Target, a peptidase C39 domain-containing protein: MKNPQTRALMIGKYGCLAMCYLYCMGIIPESEGEMIKHISTAMDKGLLDEECTVLNASALLHFFTGKNWHVEKKEIKDISRIKGPTPVRYVYFDEKGKEHGHWVVVEDGKIVFNSISNSVCVKIGKPASARIITLYK

Starting binder, a nanobody: QVQLQESGGGLVQPGGSLRLSCAASGDISRFGRMGWYRQSPGKQRELVATIYYYGNTEHVYSVKGRFTISRENAKNAWYLQMNSLKPEDTGVYYCHALSYKREKSWGQGTQVTVSS

The site combines helical stretches of the target (L22 to M25, E34 to T41, F63 to T65) with the loop from G26 to E30, and with K67, P85 and E107 nearby. The nanobody meets it mainly through its three CDR loops. Residues are numbered sequentially along each chain, without an antibody numbering scheme. All structures and binding outcomes here come from computation, and none is measured.

## Trial 1: L98V/Y100F

Characterise the effect of L98V/Y100F on binding to the target.

Prediction: Favourable, binding improves on the starting design. In CDR3, valine keeps the leucine's contact with target G26 but no longer reaches I28. Phenylalanine stays against target M25 and K67, trading W69 for T65, so the tyrosine hydroxyl appears dispensable. Binder R102 also gains packing on target C24 and G26. Neither mutation can be credited alone, and both carry forward in the running best.

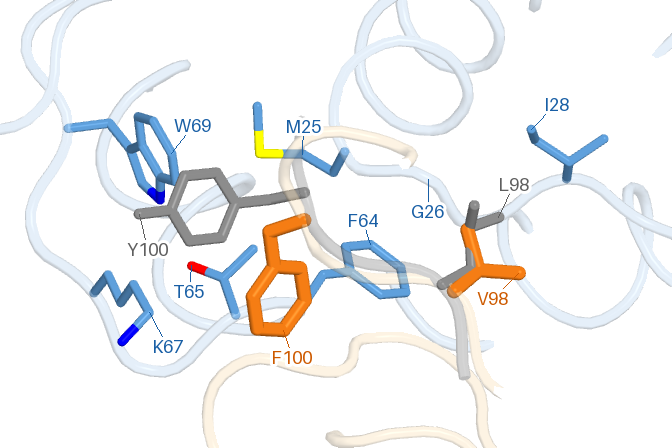
L98V/Y100F near target M25, G26, T65 and K67, with old side chains in gray, new ones in orange and target residues in blue. Only one of the repeated predictions is pictured each time, with dashes for its possible hydrogen bonds; some don't hold up in repeat predictions, and the text doesn't count them.

## Trial 2: Y53S/Y54F

Is Y53S/Y54F likely to be harmful to binding?

Prediction: No, likely beneficial. In CDR2, Y53 lies against target F64, T65 and G66, whereas serine hydrogen-bonds to the F64 backbone. F54 gives up the tyrosine's hydrogen bond to target H38 and its contact with T41, but adds I27 to its packing on H38, F63 and F64. Binder N56 now bonds to H38 instead. A plain aromatic ring may suit this largely hydrophobic patch, though the two effects cannot be separated. Both mutations are kept.

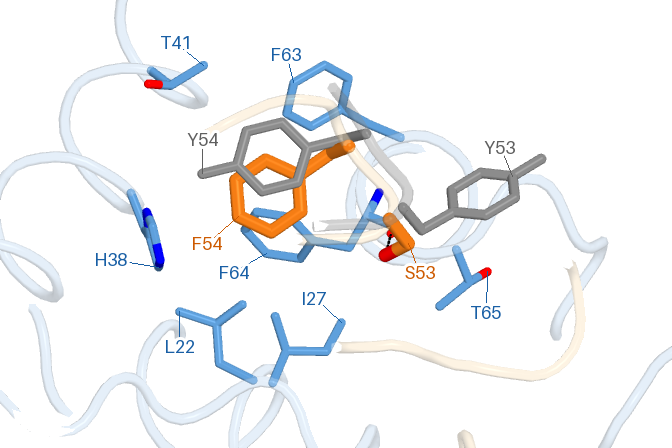
Y53S/Y54F beside target I27, H38, F63 and F64.

## Trial 3: S53P/S99K

Is the S53P/S99K variant better, worse, or the same as the running best for binding the target?

Prediction: Much worse. The variant has no reliable placement on the target. Proline removes the hydroxyl and backbone NH of S53, the residue bonded to target F64. Lysine adds length and charge in CDR3, where S99 only grazes target M25 and G26. Either could be responsible, and neither is kept.

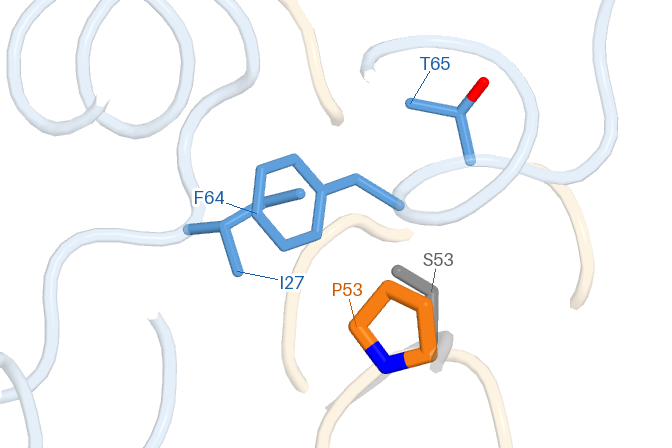
S53P near target I27, F64 and T65, with the variant laid onto the earlier design's pose.

## Trial 4: V98F/R102A

I need a binder at least as good as the running best. Does V98F/R102A clear that bar?

Prediction: No, it falls far short. No dependable binding arrangement emerges. In the running best, CDR3 residue R102 lies along target Y23, C24, G26 and P85 and forms a salt bridge with E107, a reach and charge that alanine lacks. Phenylalanine may also crowd the spot where V98 meets target G26. The pair is dropped.

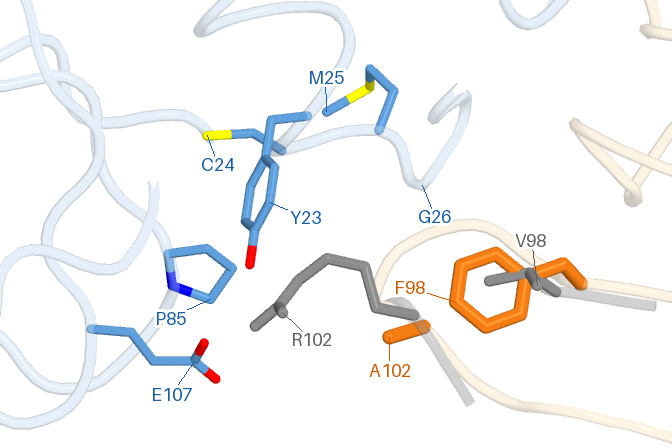
V98F/R102A with target Y23, G26, P85 and E107.

## Trial 5: R30E

Say we engineer R30E into the binder. Gain, loss, or no real change in binding?

Prediction: Gain. Binder R30, in CDR1, has no stable contact with the target, while glutamate forms a salt bridge with target K67. Replacing a positive charge with a negative one near this lysine probably explains the improvement. R30E joins the running best.

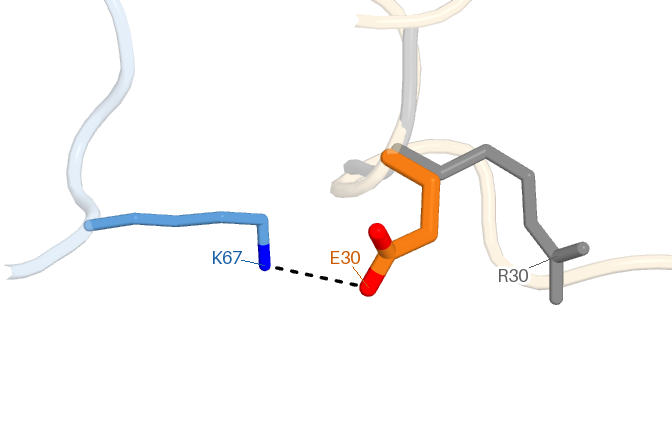
R30E beside target K67.

## Trial 6: R102N

How does R102N affect binding to the target?

Prediction: Very unfavourably, binding suffers greatly. The shorter, neutral asparagine only brushes target Y23, C24 and G26, losing the P85 contact and the E107 salt bridge. Binder R33 also loses its salt bridge with target E30. This single mutation suggests that arginine's length and charge matter here, and R102 stays.

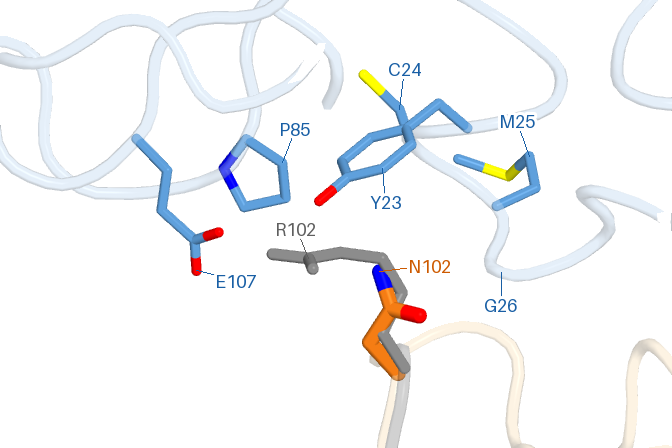
R102N near target Y23, C24, G26 and E107.

## Trial 7: G32L/F100W

Is G32L/F100W likely to harm binding?

Prediction: Yes, likely very harmful. The variant cannot be positioned on the target with confidence. G32, in CDR1, lightly touches target I27, and F100 sits against M25, T65 and K67. Both replacements add bulk, and losing glycine also restricts the backbone. Crowding is plausible, but its source is unresolved. Neither mutation carries forward.

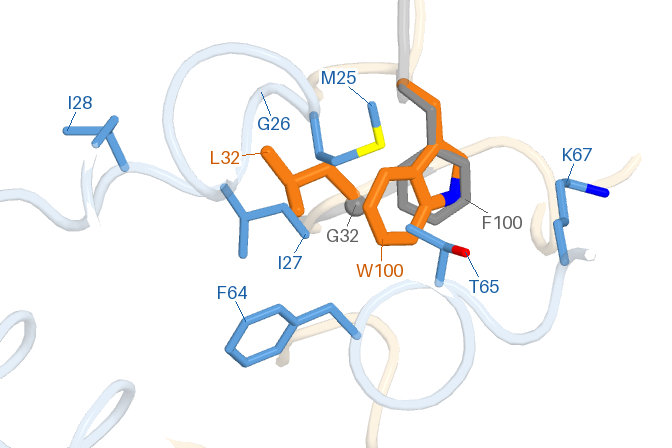
G32L/F100W near target M25, I27, T65 and K67, with the variant laid onto the earlier design's pose.

## Trial 8: S53T

Can you tell me whether S53T binds better, worse, or the same as the running best?

Prediction: Worse. Threonine rests against target T65 but lacks serine's hydrogen bond to the F64 backbone. It still has a hydroxyl, so its extra methyl group may disturb the geometry that the bond needs. Serine remains.

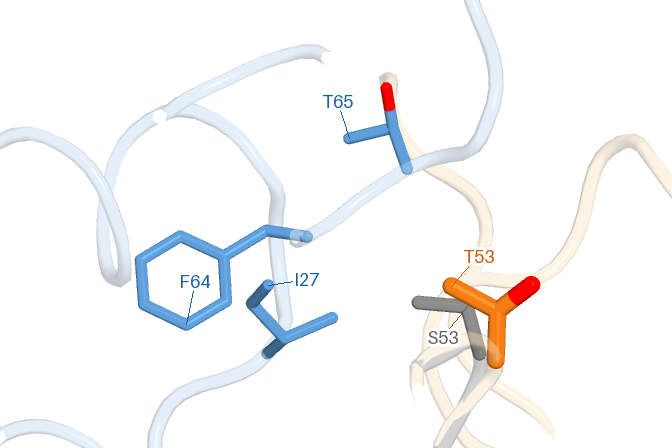
S53T beside target F64 and T65.

## Trial 9: E30W/F100T

I need to at least match the running best. Does E30W/F100T manage that?

Prediction: No, it misses by a wide margin. Tryptophan at binder position 30 lies against target K67 and L135 but cannot form the salt bridge. T100 touches target T65 and W69, giving up the phenylalanine's contacts with M25 and K67. A new hydrogen bond from binder S29 to K67 evidently does not compensate. Either mutation could drive the decline, and both are discarded.

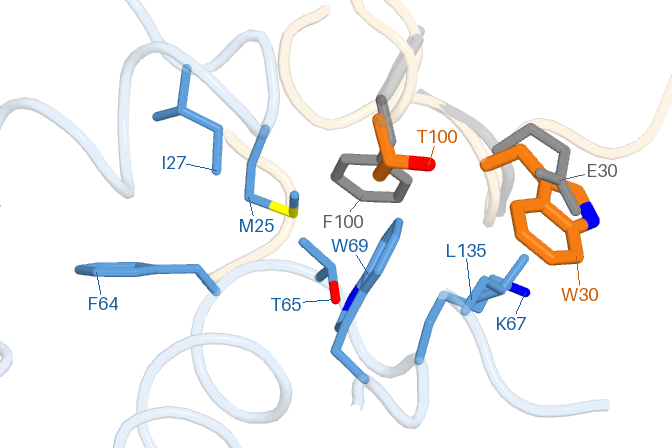
E30W/F100T with target M25, T65, K67, W69 and L135.

## Trial 10: E58A

Suppose we introduce E58A. Gain, loss, or no real change in binding?

Prediction: No real change. E58, in CDR2, touches target E34, placing like charges close together. Alanine keeps the contact without the repulsion, and binder Y52 gains a hydrogen bond to E34. These apparent benefits bring no overall advance, for reasons the contacts leave unclear. The running best retains E58.

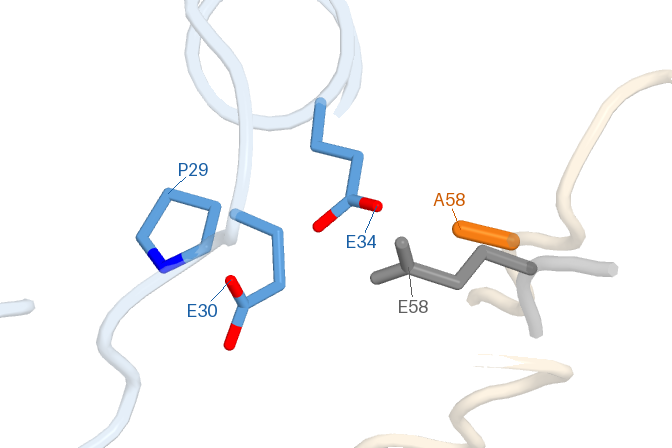
E58A near target P29, E30 and E34.

## Trial 11: Y52N

Characterise the effect of Y52N on binding.

Prediction: Strongly unfavourable. Y52, in CDR2, packs against target I27, P29 and H38, and with asparagine there the complex has no trustworthy arrangement. A polar amide may be poorly suited to this surface, but that does not establish that a ring is required. The mutation is not kept.

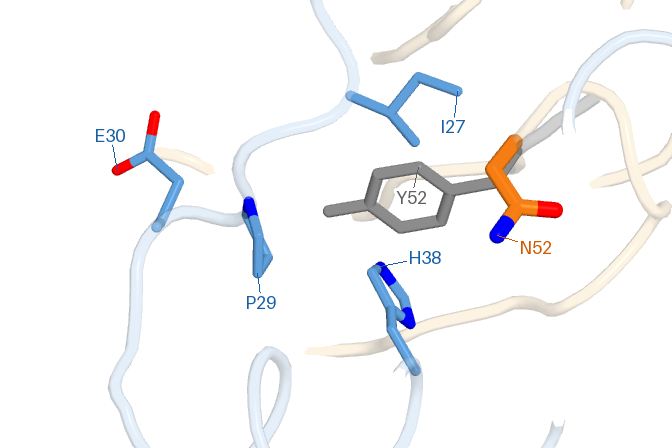
Y52N near target I27, P29 and H38, with the variant laid onto the earlier design's pose.

## Trial 12: S29R/F100H

Is S29R/F100H likely to be detrimental to binding?

Prediction: Yes, likely harmful. At CDR1 position 29, arginine only skims target K67, as serine does, while bringing a like charge near it. H100 keeps contact with target T65 and K67 but exchanges packing on M25 for a hydrogen bond to its backbone. Binder R102 also loses contact with target G26. The added charge or the more polar ring could be the cause, and the running best stands.

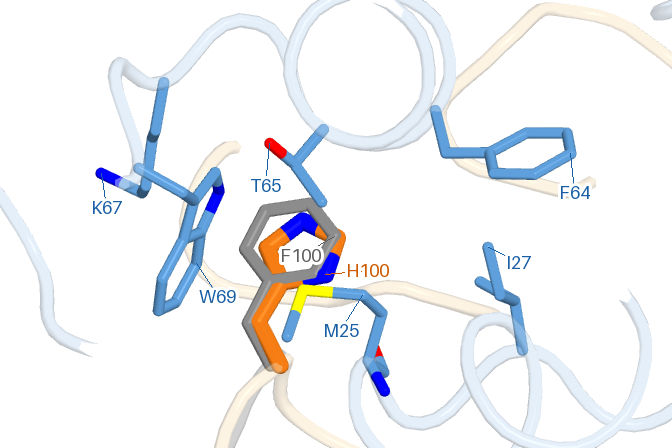
F100H beside target M25, T65 and K67.

## Trial 13: R102G

For binding the target, is R102G better, worse, or the same as the running best?

Prediction: Far worse. With no side chain, position 102 holds no lasting contact with the target. The packing on Y23, C24, G26 and P85 disappears along with the E107 salt bridge, and binder Y52 loses touch with target P29. Like R102N, this points to arginine as an anchor, and it is retained.

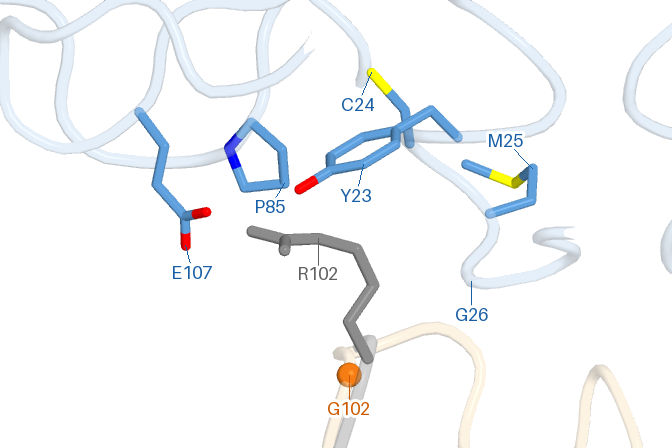
R102G near target Y23, G26, P85 and E107.

## Trial 14: V98P/S99A

I want nothing weaker than the running best. Does V98P/S99A qualify?

Prediction: No, it falls well short. The variant finds no convincing fit on the target. V98 normally rests on target G26, while S99 makes only glancing contact with M25 and G26. Proline may distort the backbone of CDR3, though losing the serine hydroxyl could contribute too. Both mutations are set aside.

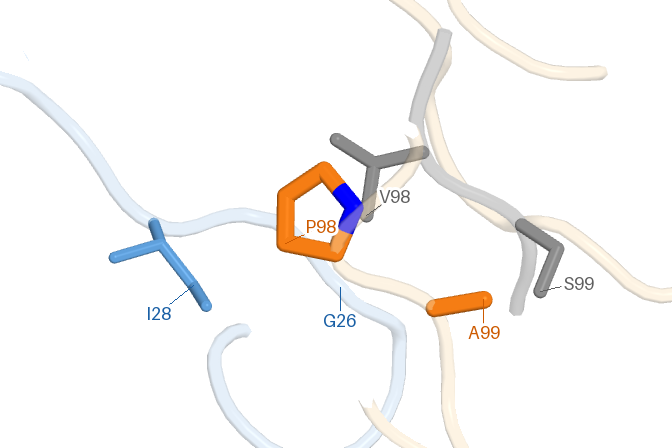
V98P/S99A near target G26 and I28.

## Trial 15: Y52T

Say we build Y52T into the binder. Gain, loss, or no real change in binding?

Prediction: Gain. Threonine keeps contact with target H38 but releases I27 and P29, and its neighbours adjust. Binder R33 loses a hydrogen bond to the target's I28 backbone and gains a salt bridge with E34. Binder F54 reaches target L22, and framework Y37 packs against target E30. A smaller residue may let the surfaces settle together. Since asparagine fares so badly, size alone is not the explanation, and threonine's branched shape or methyl group may matter. Y52T carries forward.

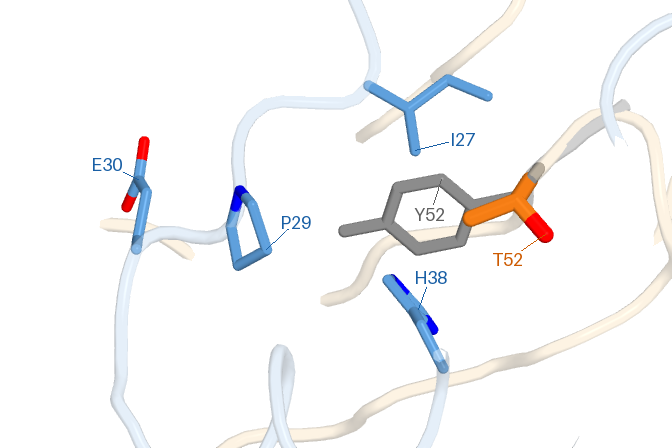
Y52T with target I27, P29, E30 and H38.

## Trial 16: F54L

What is the effect of F54L on binding to the target?

Prediction: Highly unfavourable, binding drops sharply. Leucine still touches target H38, F63 and F64 but loses L22 and I27. Binder R33 also loses its salt bridge with target E34, and binder Y37 its hold on target E30. Hydrophobicity alone seems insufficient, with the broad ring probably needed to span the patch. F54 stays.

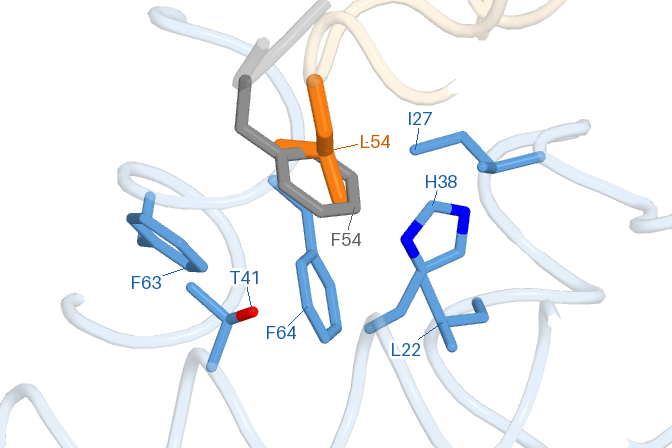
F54L among target L22, I27, H38, F63 and F64.

## The resulting design

The overall best comes from trial 15 and carries R30E/Y52T/Y53S/Y54F/L98V/Y100F. Its interface is modelled with confidence, and it is predicted to bind far better than the starting nanobody.

Final sequence: QVQLQESGGGLVQPGGSLRLSCAASGDISEFGRMGWYRQSPGKQRELVATITSFGNTEHVYSVKGRFTISRENAKNAWYLQMNSLKPEDTGVYYCHAVSFKREKSWGQGTQVTVSS

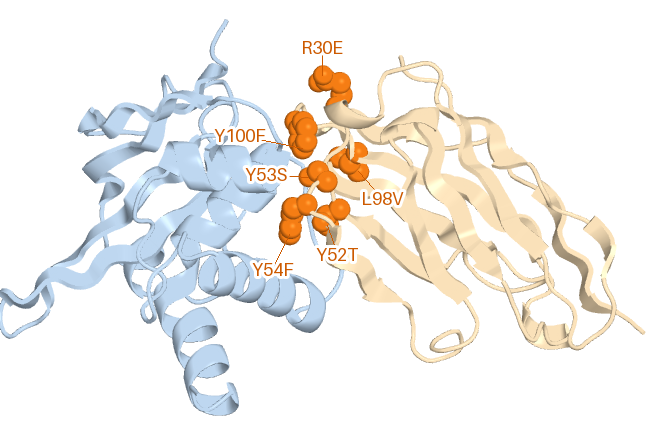
The whole final complex, with the target in pale blue, the binder in pale orange and side chains that differ from the start as orange spheres.

## What the predictions favour

In CDR2, the predictions favour phenylalanine at binder position 54, spanning target L22, I27, H38, F63 and F64. Beside it they prefer serine at 53, bonded to the F64 backbone, and threonine at 52, against H38. Binder N56, T57 and E58 add polar contacts around target K37, H38 and T41, although 58 tolerates alanine in the one design tested.

Charge pairing supports the rest of the interface. Binder R102 supplies a long, positive side chain that lies over target Y23, G26 and P85 and pairs with E107. An acidic residue at binder 30 suits target K67, and binder R33 pairs with target E34. In CDR3, the best design has a compact valine at 98 against target G26 and phenylalanine at 100 against M25, T65 and K67, though neither position is tested alone.

The clearest things to avoid are shortening R102, and placing leucine at 54, asparagine at 52 or threonine at 53. Paired mutations also suggest caution, less conclusively, with proline at 53 or 98, extra bulk at 32 or 98, positive charge at 29 or 99, and replacing F100 with tryptophan or a polar residue.